User: What is the target?

Expert: It is dihydrolipoamide succinyltransferase from Nitrobacteraceae, the E2 component of 2-oxoglutarate dehydrogenase, possibly just one domain of it.

User: The binder is a nanobody, and both chains are numbered sequentially.

Target: MITQIHVPTISNAGPKLSVGRWFKRVGDPVTVQEPLVEIETDNVTHEIHAPVTGVLSQISVKAGASVECGMVLGNISLF

Starting nanobody: QVQLVESGGGLVQTGGSLRLSCAASGRISPNVYIGWFRQAPGKEREFVSSIPRSELSVFYANSVKGRFTISRDNAKNTVYLQMNSLKAEDTAVYYCAAFKYPGLNGRNPYNVFYWGQGTQVTVSS

In silico complex, binder last:
């Protein structure tokens, strides 16, 4: 079973969003609520935490890349 | 009704640390953020950090990222702001707030439901 990590829909997001950094690499175990990835704006950084415990199986958008609300950032596999 | 009571402010030297607490009385909807704003003399109140009940979506003003950490204890209905590597520019009254949206624009949050009374943080150089 795979859980996708998305850029959340955030009202009044303002300027462009980008991936700041990933705190984990593909293949790393992750624990629920553990920080995974940062989404940056001009003024505020959004720290996205793991919604489930599993393995970070895919990073779809690398650090530094521009993103929009709703884009898939990566996957967590529960095996 | 919800009341927010801040504590933990004080006087600290540059480079020092403080931990603020915000105790919330009453029940807050899962969709509501609890967070911190600050206001220096002569300036507008600005967003610092916020965290929802789920703790899965944490926000920091870029000016404090890497130095401040927000957390919460849902059993105690309390939110904490650990402030490390404090600078003179961090001097302000820090307000706990309950609000609908994370302050992504860095100022004037949407739909603040409740404000605390504030706690003074003074960082001497």
């Amino acid at each position: 079973m795979i859980t996708q990590i998305h850029v959340p829909t955030i009202s009044n997001a303002g300027p462009k969003l980008s991936v700041g950094r990933w705190f984990k690499r593909v293949g790393d175990p992750v624990t629920v609520q553990e920080p995974l990835v940062e989404i940056e704006t001009d003024n505020v950084t959004h720290e996205i935490h793991a919604p489930v415990t599993g393995v970070l199986s895919q990073i779809s958008v690398k650090a530094g890349a521009s993103v929009e609300c709703g884009m898939v950032l990566g996957n967590i596999s529960l095996f | 009704q919800v009341q927010l009571v801040e504590s933990g402010g004080g006087l600290v030297q540059t480079g020092g640390s403080l931990r603020l607490s915000c105790a919330a009385s009453g029940r807050i909807s899962p969709n509501v953020y609890i967070g911190w704003f600050r206001q220096a003399p002569g300036k507008e109140r600005e967003f610092v950090s916020s965290i929802p009940r789920s703790e899965l979506s944490v926000f920091y003003a870029n000016s404090v990222k890497g130095r401040f950490t927000i957390s919460r204890d849902n059993a105690k209905n309390t939110v904490y702001l650990q402030m490390n590597s404090l600078k003179a520019e961090d001097t302000a009254v820090y307000y706990c707030a309950a609000f609908k949206y994370p302050g992504l624009n860095g100022r004037n949050p949407y739909n603040v439901f409740y404000w605390g009374q504030g706690t003074q943080v003074t960082v001497s150089s």

Where is the site?

Expert: It centres on the target's Val44 to His49 strand, which pairs with the backbone of the binder's CDR2 and adjoining framework. CDR3 reaches the target loop around Ile10 and Asn12. All structures and binding effects here are computed and would take experiments to confirm.

User: What do Leu56Ile and Tyr110Lys do to the binder?

Expert: Computed binding drops sharply. In the parent, the best design so far, Leu56 in CDR2 rests against the target's Gln33 and Pro51 and pairs backbones with His49, while Tyr110 in CDR3 hydrogen-bonds to Asn12. The mutant has no reliable pose, so the cause is unclear.

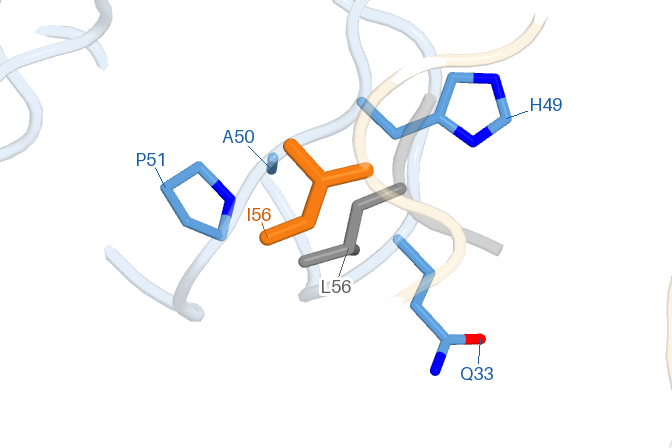
Leu56Ile near the target's Gln33, His49 and Pro51, with the old side chain gray, the new one orange and target residues blue. Each close-up shows one of several predicted models, with close polar atoms joined by dashes; some don't hold up in repeat predictions, and the text doesn't count them.

User: And Ser54Lys with Pro102Arg?

Expert: This mutant underperforms badly in silico. The parent's Ser54 makes a backbone hydrogen bond to the target's Gln33, and Pro102 grazes Ile10. Long, positive side chains may disturb these loops, but no dependable pose emerges to show it.

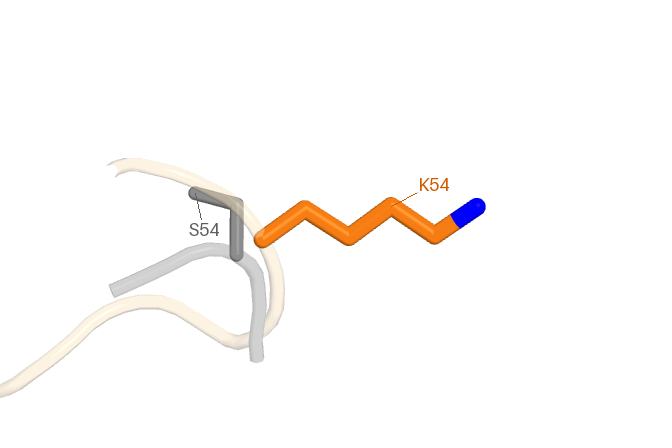
Ser54Lys overlaid on the parent's pose, with no target residue close enough to draw.

User: What about Leu56Gln and Asn105Thr?

Expert: They are predicted to be very harmful together. Glutamine puts a polar amide where leucine meets the target's Pro51, and Asn105 in CDR3 only brushes Asn43 in the parent. The mutant's placement is uncertain.

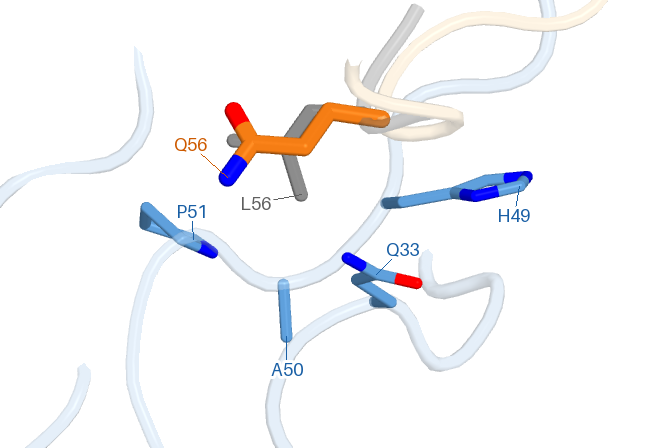
Leu56Gln beside the target's Gln33, His49 and Pro51.

User: How do Ser57Leu and Pro102Val fare?

Expert: Computed binding goes far down. Ser57 in CDR2 touches and hydrogen-bonds to the target's His46, whereas leucine, with no polar group, turns to Pro8. Val102 gains a backbone hydrogen bond to Ser11, which apparently cannot compensate.

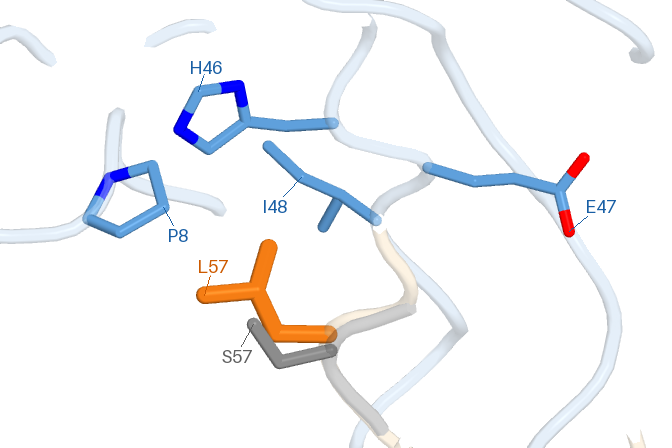
Ser57Leu among the target's Pro8, His46, Glu47 and Ile48.

User: Suppose Leu56Gln comes with Ser54Leu?

Expert: The mutant is predicted to bind much worse. Both positions contact the target's Gln33 in the parent, and now no convincing pose forms. Leu56Gln recurs in poor mutants, which casts suspicion on it without isolating it.

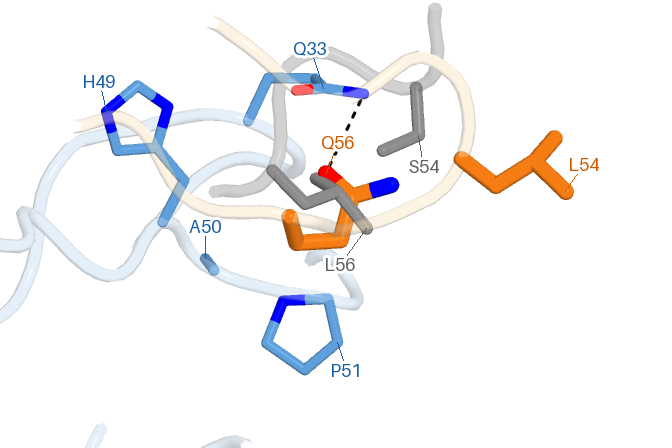
Leu56Gln and Ser54Leu with the target's Gln33, His49 and Pro51.

User: What of Val58Thr, Leu104Asp and Tyr110Glu?

Expert: The combination underperforms in silico. Thr58 keeps valine's backbone pairing with the target's Glu47, and trades nonpolar contact with His49 for hydrogen bonds to both. In CDR3, Asp104 loses leucine's contact with Ile10 and only skims Ser11, and Glu110 lets go of Asn12. The binder's Arg107 picks up Ser11 and Val44, but Ser57 loses its bond to His46. The losses seem to outweigh the gains.

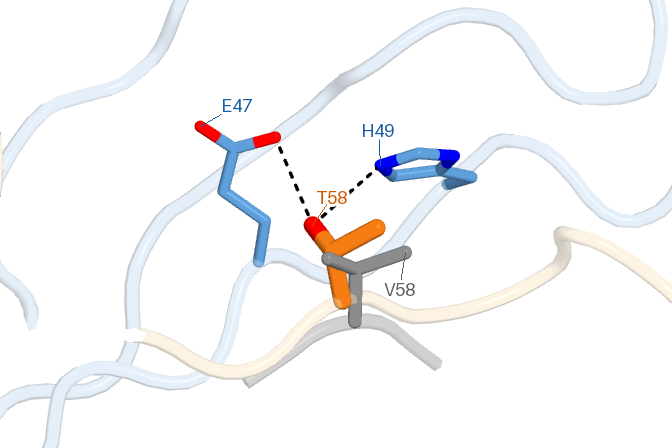
Val58Thr next to the target's Glu47 and His49.

User: And Leu56Tyr, Ser57Gly and Leu104Gln?

Expert: Computed binding falls steeply. The pose shifts, leaving Tyr56 and Gly57 in faint contact around the target's His46, and Gln104 just reaching Ser11 and Asn12. The binder's Val58 gains contact with Glu47, but Ser54 and Glu55 lose their backbone hydrogen bonds to Gln33 and His49. CDR2 appears to be unseated.

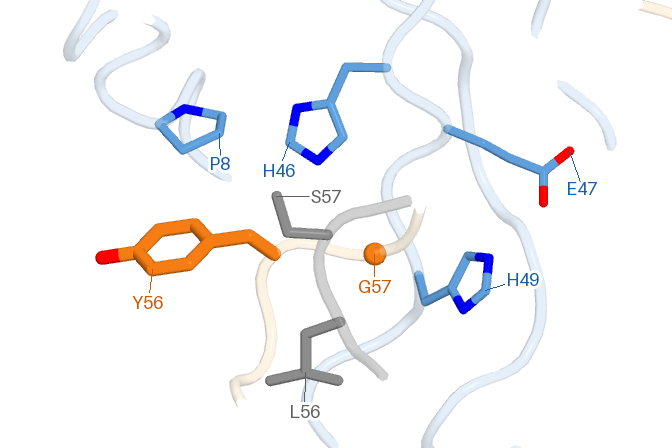
Leu56Tyr and Ser57Gly near the target's Pro8, His46, Glu47 and His49, with the parent overlaid on the new pose.

User: What happens with Ser57Asp and Phe113Asp?

Expert: This mutant is predicted to bind better and becomes the parent. Like serine, Asp57 touches and hydrogen-bonds to the target's His46, and a carboxylate may be the better partner for histidine. Position 113 in CDR3 has no lasting target contact before or after, so the contacts do not settle which edit matters.

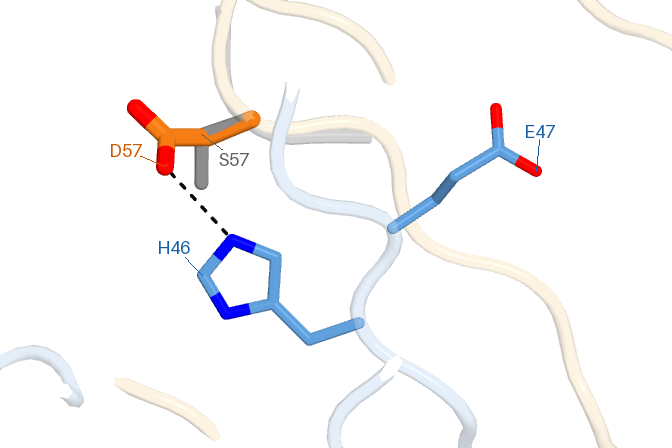
Ser57Asp beside the target's His46 and Glu47.

User: How about Phe59Leu, Leu104Phe and Asn105Asp?

Expert: Computed binding goes down. Leu59 in CDR2 still meets the target's Val44 and His46, with a smaller side chain. Phe104 leaves Ile10 for Ala13, Gly14, Leu17, Thr41 and His46, while Asp105 loses asparagine's light touch on Asn12 and Ala13. The contacts offer no clear explanation.

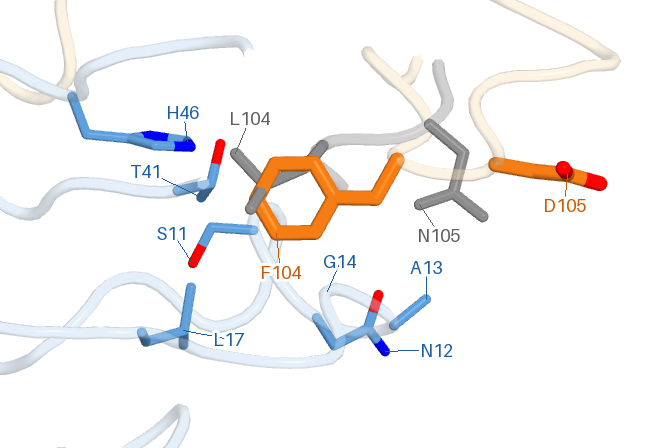
Leu104Phe and Asn105Asp near the target's Asn12, Ala13, Leu17, Thr41 and His46, with the parent overlaid on the new pose.

User: And Ser54Ala, Phe59His and Gly103Ala?

Expert: The set is predicted to be highly harmful, and the binder finds no settled position. Histidine is more polar than the phenylalanine covering the target's Val44. The parent's Ser54 bonds to Gln33, and Gly103, though free of stable contacts, may give CDR3 needed flexibility. Any of the edits could be responsible.

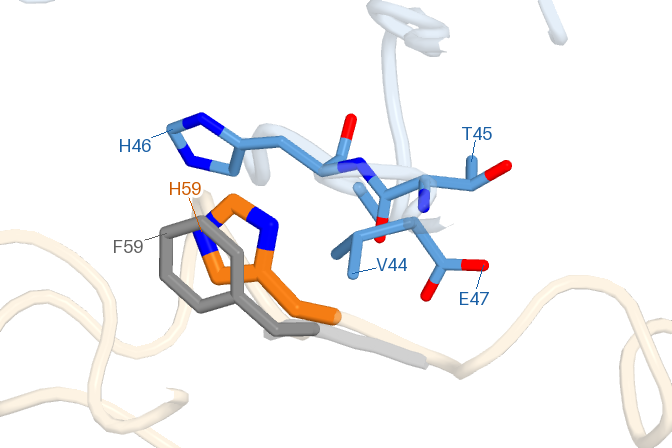
Phe59His overlaid on the parent's pose, by the target's Val44 to Glu47.

User: What do Asp57Lys and Phe59Tyr give?

Expert: The mutant underperforms by a wide margin in silico. Lysine reverses the charge facing the target's His46, and tyrosine adds a hydroxyl to the ring lying against Val44 and His46. Either might clash, though the pose is too uncertain to tell.

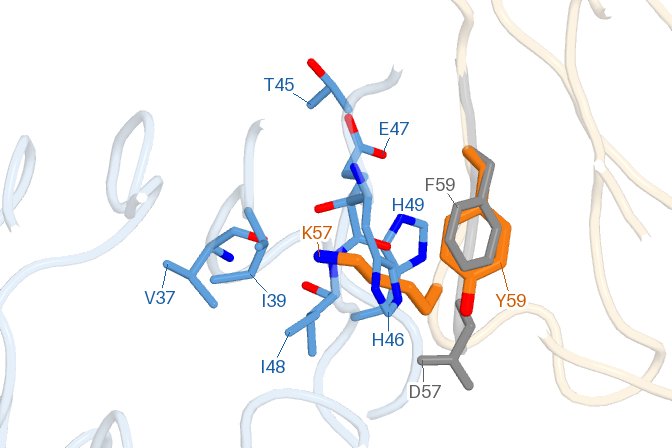
Phe59Tyr and Asp57Lys overlaid on the parent's pose, along the target's Thr45 to His49.

User: What about Glu55Ala, Val58Ala and Asn105Tyr?

Expert: Computed binding plunges, with no trustworthy pose. In the parent, Glu55 touches the target's Gln33 and makes a backbone bond to His49, Val58 leans on His49 while pairing with Glu47, and Asn105 grazes Asn12 and Ala13. Alanines could keep the backbone bonds but offer less packing.

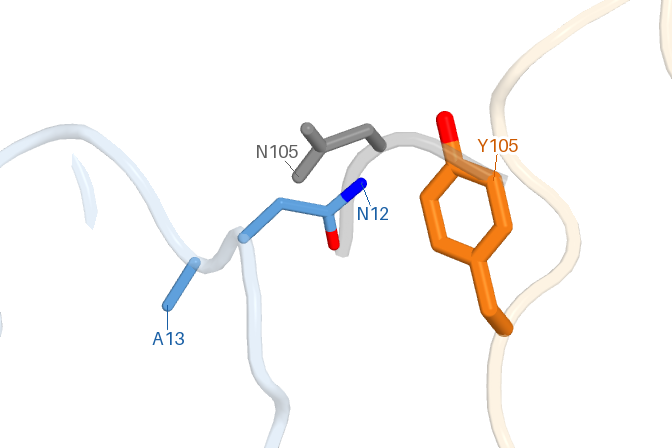
Asn105Tyr overlaid on the parent's pose, near the target's Asn12 and Ala13.

User: And Glu55Ala and Asn105Tyr with Gly106Asp?

Expert: This mutant outperforms the parent in silico and replaces it. Ala55 loses the Gln33 contact but keeps the backbone bond to the target's His49. Tyr105 settles against Pro15, Leu17, Ile39, Thr41 and His46 and hydrogen-bonds to His46, a largely nonpolar patch that plausibly suits a ring with a polar tip. Position 106 stays clear of the target. The comparison points to Val58Ala as the previous mutant's problem, unless Gly106Asp helps indirectly.

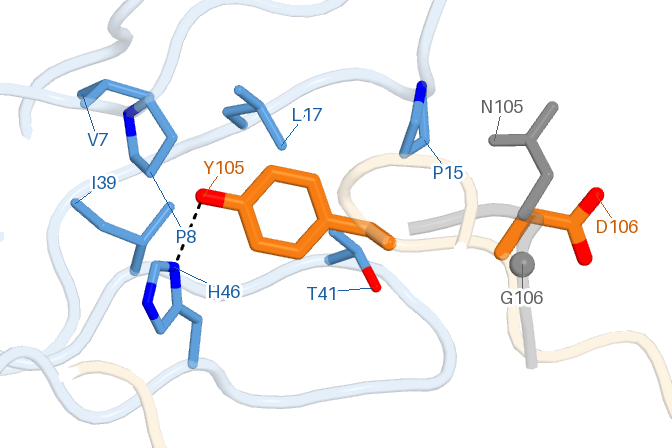
Asn105Tyr and Gly106Asp near the target's Pro15, Leu17, Ile39, Thr41 and His46, with the parent overlaid on the new pose.

User: How do Asp57Arg, Val58Lys and Phe59Ile turn out?

Expert: The mutant is predicted to bind far worse and cannot be placed reliably. The parent's side chains here cover the target's Val44, His46 and His49. Adding long cations and removing the ring probably spoils that fit.

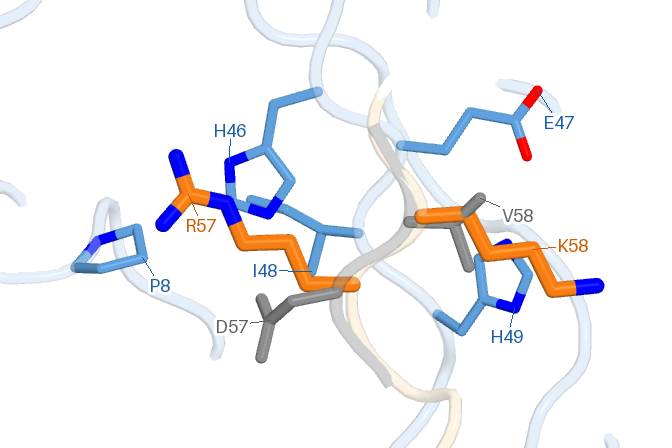
Asp57Arg and Val58Lys overlaid on the parent's pose, by the target's Pro8 and His46 to His49.

User: What about Leu104Glu and Arg107Phe?

Expert: Computed binding goes up, and both edits are carried forward. Glu104 exchanges leucine's contacts with the target's Pro8 and Ile10 for a hydrogen bond to Ser11 and contact with Asn12. Phe107 lies against Val44, where arginine has no steady partner. The binder's Leu56 and Tyr60 lose some packing with His49 and Glu47. Either new match, polar or nonpolar, could drive the gain.

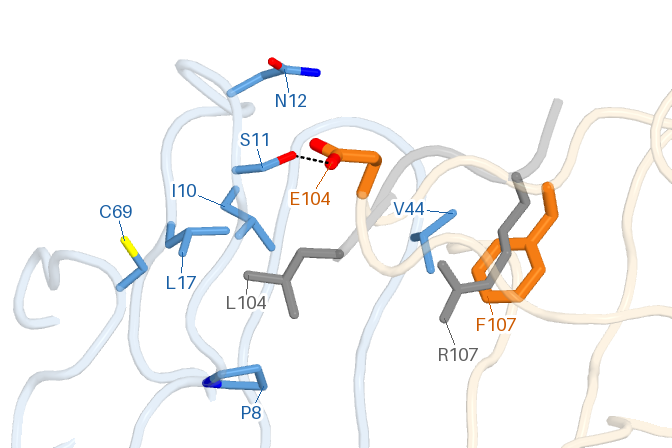
Leu104Glu and Arg107Phe with the target's Pro8, Ile10, Ser11, Asn12 and Val44.

User: And Ala55Ile with Asp57Tyr?

Expert: Together they are predicted to be strongly harmful. Ile55 keeps the backbone bond to the target's His49 and reaches Gln33, but the binder's Ser54 and Leu56 lose hold of Gln33. Tyr57 abandons His46 for Pro8, as leucine does there, and Tyr105 also loses its hydrogen bond to His46. The added bulk seems to disrupt neighbouring contacts.

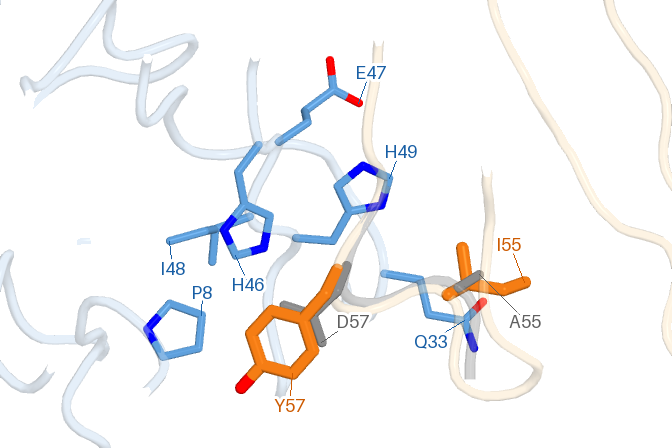
Asp57Tyr and Ala55Ile near the target's Pro8, Gln33, His46 and His49.

User: Which design is best overall?

Expert: The one carrying Glu55Ala, Ser57Asp, Leu104Glu, Asn105Tyr, Gly106Asp, Arg107Phe and Phe113Asp. It far outperforms the start in silico, and its interface is modelled with confidence.

Final sequence: QVQLVESGGGLVQTGGSLRLSCAASGRISPNVYIGWFRQAPGKEREFVSSIPRSALDVFYANSVKGRFTISRDNAKNTVYLQMNSLKAEDTAVYYCAAFKYPGEYDFNPYNVDYWGQGTQVTVSS

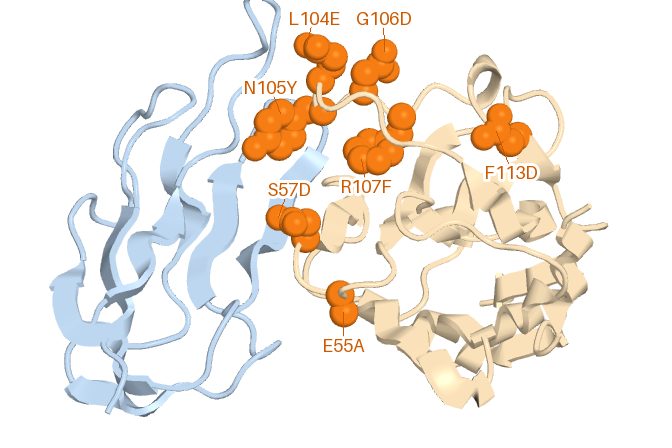
The final complex, with the target pale blue, the binder pale orange and side chains that differ from the start as orange spheres.

User: So what does this target want from a binder?

Expert: The predictions favor backbone pairing of the binder's Leu56, Val58 and Tyr60 with the target's His49, Glu47 and Thr45. The framework adds Asn62, hydrogen-bonded around Thr41 to Thr45, and Lys65, salt-bridged to Glu38 and Glu40, though neither is varied here.

The target's His46 appears to suit a short polar side chain at binder position 57, preferably aspartate, and tyrosine at 105. Val44 takes aromatic cover from the binder's Phe47, Phe59 and Phe107, while Glu104 supplies a polar partner for the target's Ser11.

The predictions argue against bulky or positive residues at 57, and against replacing Ser54, Leu56, Val58 or Phe59. Since the edits all come in combinations, these preferences remain inferences.